# Editing a minibinder against a NusB/RsmB/TIM44 domain

The target, a NusB/RsmB/TIM44 domain-containing protein from Alphaproteobacteria: MDNKTKFKTRLAAVQLVSQQLINKEDIELLKVDFDNNYRNTKLEQNSEKITYNINFLSKIIGYYKKIKFENISIEIDKLINFKRNFAKWDTLNQAIILVSISEIRNSNKDKTKIILNDYLEISKFFVTTKETKLINSILDKLIYDKK

The starting minibinder, 94 residues long: SVIEIISEPKRLIVNYMEEGGVSGEEKARYFTRQFNRYAEEYRDASPEDRKEVMEAMAELLDDAAAYLLGLGAFELAKILRKAYKMIMEKIEKS

A model of the two together, with the target as the first chain:
Amino acid sequence: MDNKTKFKTRLAAVQLVSQQLINKEDIELLKVDFDNNYRNTKLEQNSEKITYNINFLSKIIGYYKKIKFENISIEIDKLINFKRNFAKWDTLNQAIILVSISEIRNSNKDKTKIILNDYLEISKFFVTTKETKLINSILDKLIYDKK
Amino acid sequence: SVIEIISEPKRLIVNYMEEGGVSGEEKARYFTRQFNRYAEEYRDASPEDRKEVMEAMAELLDDAAAYLLGLGAFELAKILRKAYKMIMEKIEKS
């Protein structure tokens, strides 16, 4: 599986988790709907089709299901000491953090930098440079700090 | 200027979701109703109550942006996210 398909699949995972965070639906049902109704579609004139590898997406979503939002939120709030708790952050920043840390923690350590770089590139598309730098700092602490 | 910040998102959501069929129409009506409701509440609110209304507006913008992201409407999601951040800046300064 080439690097472009891995990137697109990671993007699809962020899309699905964003939906779950606002809808509180079963992520597996959202994935079935995405596979059947949105995969290979193009909703904006100048964008590429929504493409991804179905099996790799299932794997990433499987990693996401192993983590609990509350546990990640506690970890972040202890590490960063911001005025706004993670639970009060916007949905997209939450989704990027949750998906990326779940894949990194369930992958070989050799892949950590490659995986991190893909999620940072995804964040650059949607969020500001300042937010991307914050995401990088938070993920670095979550990956390398032993708390 | 809060009313002006949400006016463009409201119009964009309506236009986009009307093209999305029955499901898109329901979501467009929901978001439009809530934006109109919060605009009225903001105008009627005392200064101390306006922060809570702005927080509700920000949550609605976040929800709408996440919904658009899930449909692959990336540029519209970015526009709504920009409005979200403008409202959050006003909340932080209030």

The binder meets the target with its third and fourth helices. Its Leu69 and Phe74 rest against target Gln15 and Phe126, while its Asp62, Arg81 and Lys85 face an area containing the target's acidic Asp90 and Glu131. All structures here are predictions, and the outcomes are computed from them, not measured.

## Helix 3 and the acidic patch

Q: What happens with glycine in place of Asp62 and tyrosine in place of Arg81?

A: The pair is a large predicted loss. Asp62 originally hydrogen-bonds to target Thr91, and Arg81 forms salt bridges with target Asp90 and Glu131. The variant has no reliable placement, and either edit could be responsible.

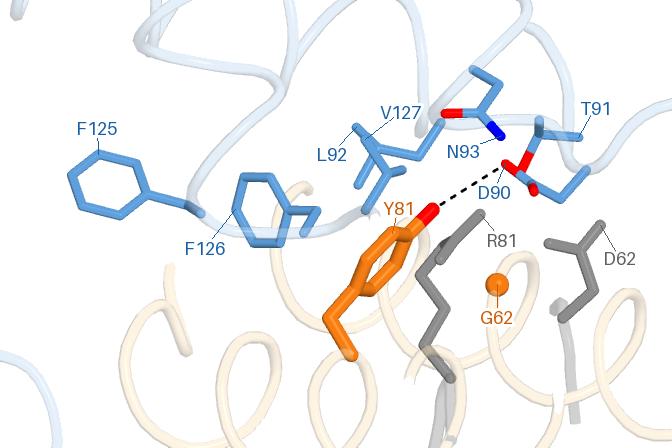
Glycine in place of Asp62 and tyrosine in place of Arg81, with old side chains gray, new ones orange and target residues, including Asp90 and Thr91, blue. Throughout, dashed lines are the polar contacts of just the one model drawn; the description keeps to bonds found in a majority of the models.

Q: How does tyrosine in place of Gly70 fare?

A: It ranks far higher and becomes the best design so far. Glycine only grazes the target, whereas tyrosine lies against target Leu16, Gln19, Leu30, Phe34 and Tyr38 and hydrogen-bonds to Asp33. The ring probably fills a vacant, largely hydrophobic pocket, outweighing a lost hydrogen bond from the binder's backbone to target Gln19.

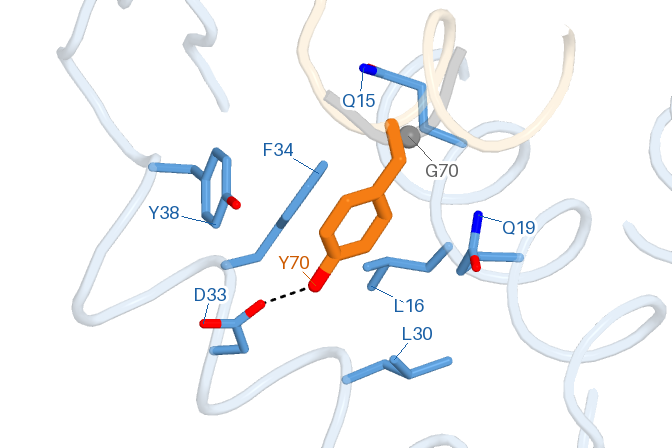
Tyrosine in place of Gly70, with target Leu16, Gln19, Leu30, Asp33, Phe34 and Tyr38.

Q: What about asparagine in place of Gly72 and valine in place of Arg81?

A: This design falls far behind in the prediction and cannot be confidently placed. Gly72, in a loop, has little target contact. Valine cannot make Arg81's salt bridges, but losing a flexible glycine could matter too.

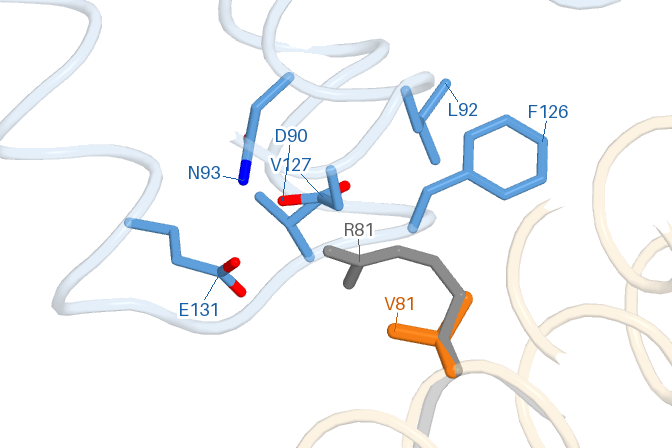
Valine in place of Arg81, overlaid on the earlier pose near target Asp90 and Glu131.

## The rim and the hydrophobic center

Q: What comes of tyrosine in place of Glu19 and aspartate in place of Glu92?

A: The result is a predicted gain, and both edits carry forward. Neither glutamate has a steady target partner. Now Tyr19 on helix 1 brushes target Leu43 and Glu44, and Asp92 on helix 4 forms a salt bridge with target Arg84. The credit cannot be divided.

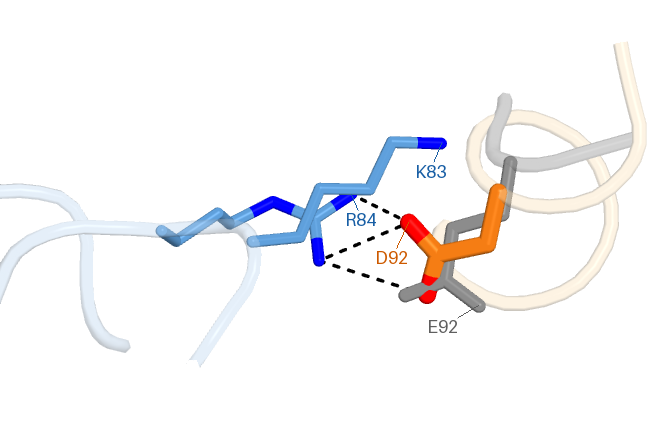
Aspartate in place of Glu92, with target Lys83 and Arg84.

Q: How does histidine in place of Phe74 compare?

A: It is predicted to be very damaging, leaving no dependable pose. Phe74 nestles among target Leu11, Gln15, Glu48, Phe125 and Phe126. A smaller, more polar ring likely suits this mostly oily patch poorly.

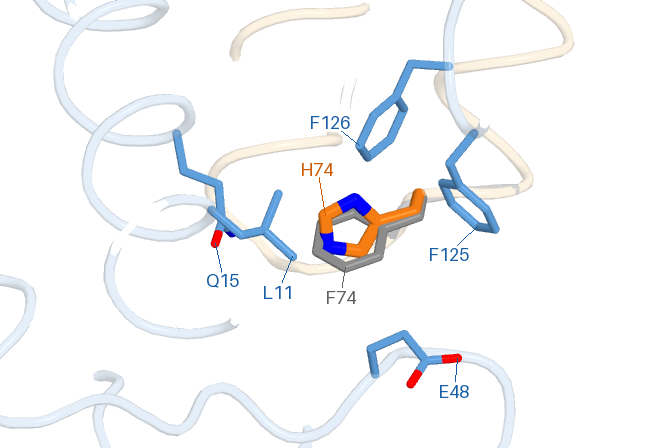
Histidine in place of Phe74, overlaid on the earlier pose near target Leu11, Phe125 and Phe126.

Q: What does glycine in place of Ala73 do?

A: It comes out ahead in the prediction, giving a new best design so far. This loop residue trades a faint touch on target Ser47 for one on Leu43. Binder Tyr19 settles onto target Leu43, and binder Glu75 onto target Phe125, perhaps because glycine lets the loop adjust.

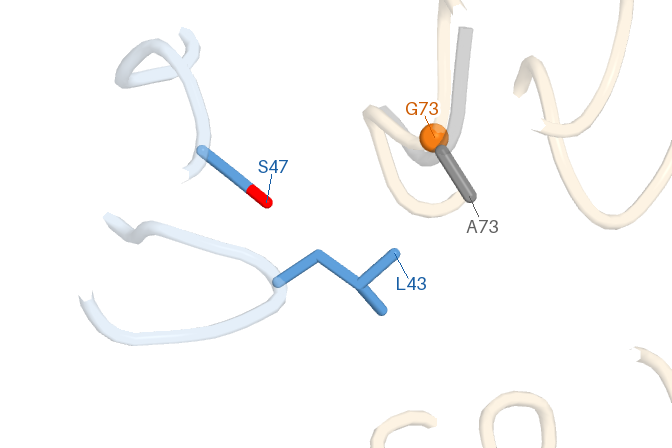
Glycine in place of Ala73, with target Leu43 and Ser47.

Q: What about arginine in place of both Tyr19 and Lys85?

A: The pair ranks about level and is not kept. Arg19 retains contact with target Leu43 and adds a hydrogen bond to its backbone. Arg85 keeps the salt bridge to target Glu131 and reaches Thr128. Possibly offsetting this, binder Lys78 loses a hydrogen bond to target Phe125, and binder Arg81 loses contact with target Val127.

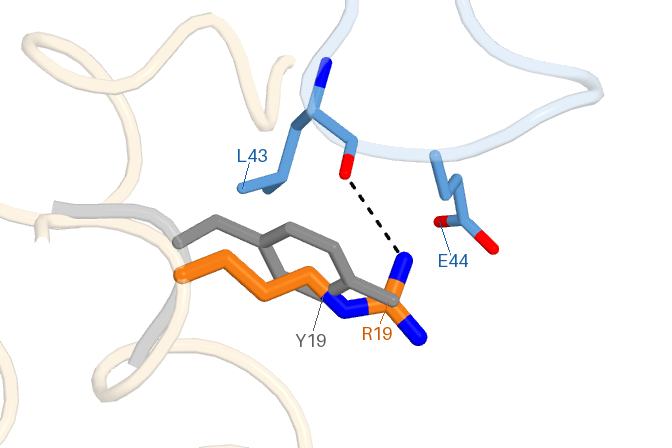
Arginine in place of Tyr19, with target Leu43 and Glu44.

Q: How does phenylalanine in place of Leu69 fare?

A: It is inferior by the score. The ring keeps leucine's contacts with target Gln15 and Phe126 and adds Leu11, Val14, Ser18 and Leu92. However, binder Ala66 loses its hold on target Ser18 and Gln19, and binder Tyr16 its packing against target Glu44. The extra bulk may displace other parts of the interface.

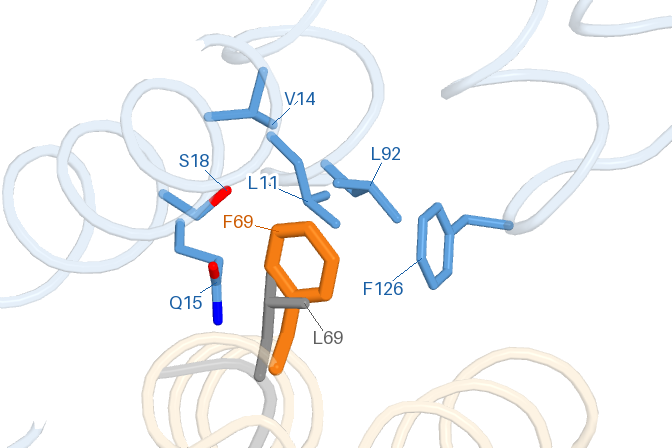
Phenylalanine in place of Leu69, with target Leu11, Val14, Gln15, Ser18, Leu92 and Phe126.

## Around the target's aspartates

Q: What happens with phenylalanine in place of Arg81?

A: It ranks far lower, with no trustworthy pose. Arginine lies against target Val127 while bridging Asp90 and Glu131, and an uncharged ring cannot pair with those acids. This single edit suggests that losing Arg81 could also explain the earlier tyrosine and valine results.

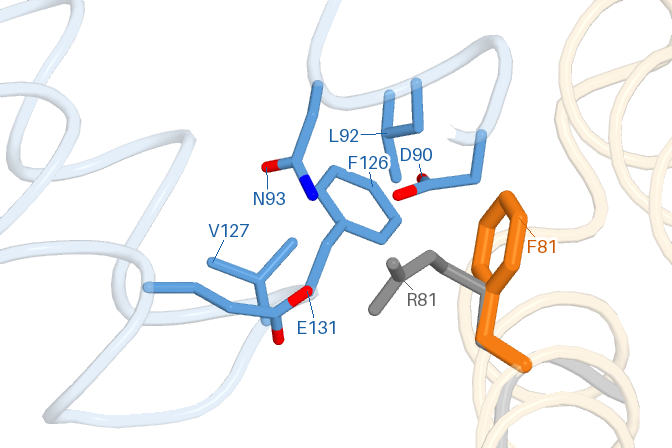
Phenylalanine in place of Arg81, overlaid on the earlier pose near target Asp90, Val127 and Glu131.

Q: What does arginine in place of Tyr70 do?

A: It brings a large predicted loss, and the binder's placement becomes uncertain. Arginine could in principle pair with target Asp33, but it is probably a poor substitute for a ring among target Leu16, Leu30, Phe34 and Tyr38.

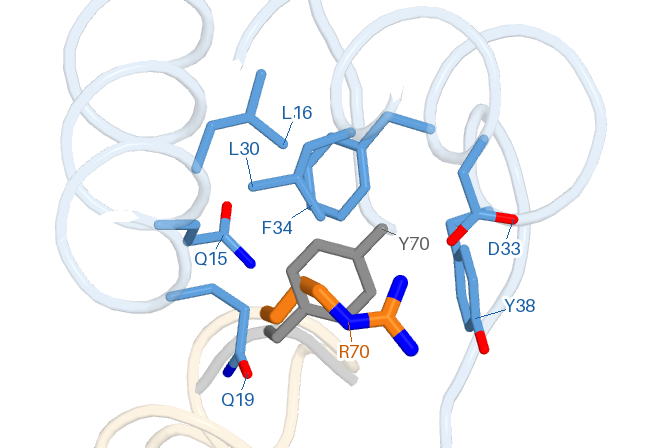
Arginine in place of Tyr70, overlaid on the earlier pose near target Leu16, Asp33 and Phe34.

Q: What comes of proline in place of Glu26 and asparagine in place of Asp62?

A: The design ranks lower. Position 26, on helix 2, has no steady target contact either way. Asn62 removes a negative charge beside target Asp90 and keeps the hydrogen bonds to Thr91, but no longer packs against that threonine. Binder Tyr19 and Glu75 also lose their packing on target Leu43 and Phe125. Neither edit can be singled out.

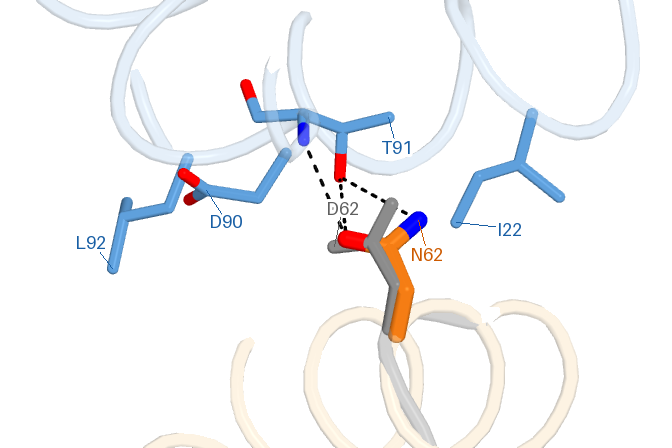
Asparagine in place of Asp62, with target Ile22, Asp90, Thr91 and Leu92.

## Along helices 4 and 1

Q: How does aspartate in place of Glu89 compare?

A: It is predicted to be tolerated, without a gain, and is not kept. Neither acid steadily touches the target, and binder Lys85 merely adds packing against target Glu131.

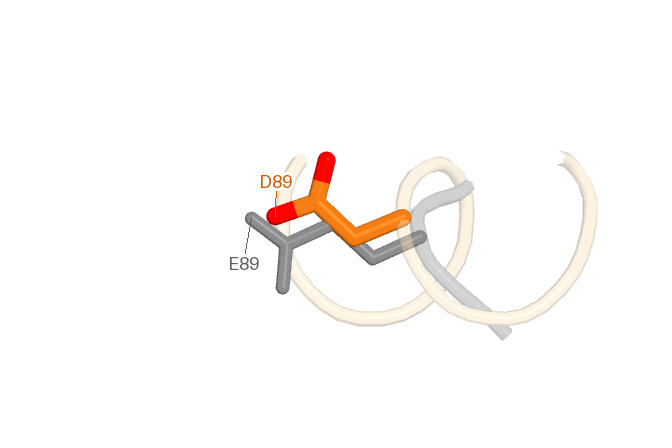
Aspartate in place of Glu89, with no target residue near enough to draw.

Q: What about arginine in place of Lys85 alone?

A: The prediction is essentially unchanged, so lysine stays. This time arginine leans on target Thr128 without lysine's salt bridge to Glu131, suggesting that bridge contributes little.

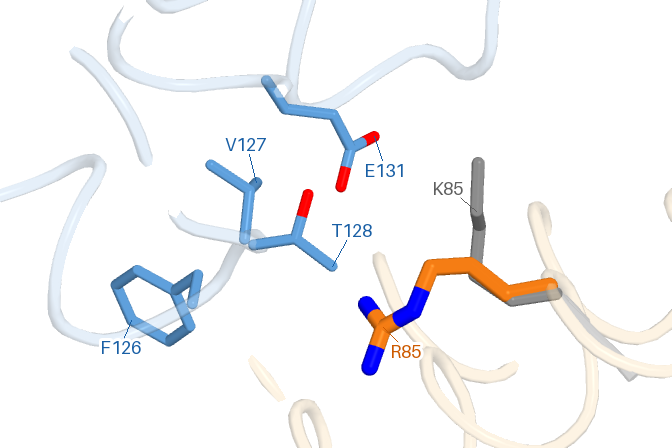
Arginine in place of Lys85, with target Thr128 and Glu131.

Q: And arginine in place of Tyr19 alone?

A: It ranks about the same, and tyrosine stays. Both side chains rest on target Leu43, and arginine's added hydrogen bond to that residue's backbone brings no evident benefit.

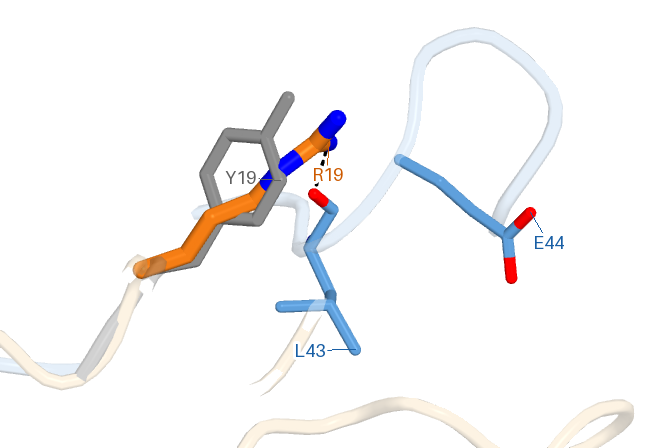
Arginine in place of Tyr19, beside target Leu43 and Glu44.

Q: What happens with asparagine in place of Lys85?

A: The edit is neutral by the score and is not adopted. Asparagine gives up the salt bridge and only skims target Thr128 and Glu131. Binder Asp92 gains a salt bridge with target Lys83, which may cover any small cost.

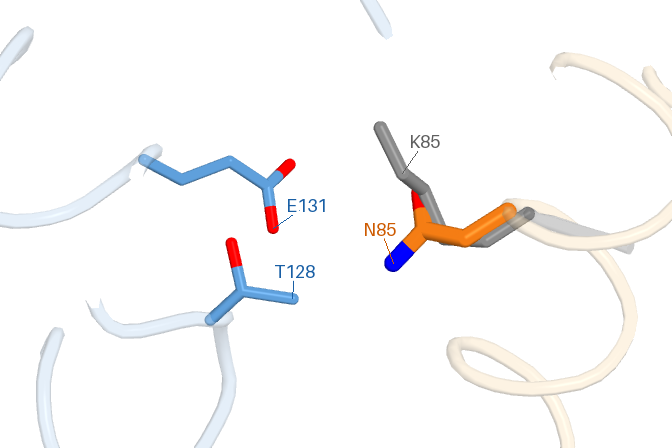
Asparagine in place of Lys85, with target Thr128 and Glu131.

## What the target wants

The best design overall ranks far above the start and carries Tyr19, Tyr70, Gly73 and Asp92: SVIEIISEPKRLIVNYMEYGGVSGEEKARYFTRQFNRYAEEYRDASPEDRKEVMEAMAELLDDAAAYLLYLGGFELAKILRKAYKMIMEKIDKS

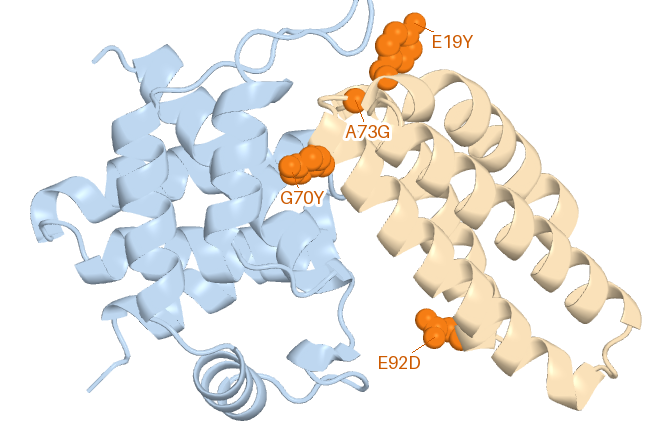
The final complex, with the target pale blue, the binder pale orange and side chains that differ from the start as orange spheres.

The predictions favor three binder anchors. Position 70 wants tyrosine, with its ring in the hydrophobic pocket and a hydrogen bond to target Asp33. Position 74 wants a nonpolar ring against target Leu11, Phe125 and Phe126. Position 81 wants arginine's long, positive side chain between target Asp90 and Glu131.

Around these, the predictions favor leucine at binder position 69 and glycine at 73. Binder Asp62 and Asp92 seem worth keeping, though the evidence comes only from paired edits. Positions 19, 85 and 89 accept some variation.

The edits to avoid, as modelled, put charged or more polar side chains at the aromatic anchors, remove the charge at 81, or enlarge 69 to phenylalanine, even though that ring touches more of the target.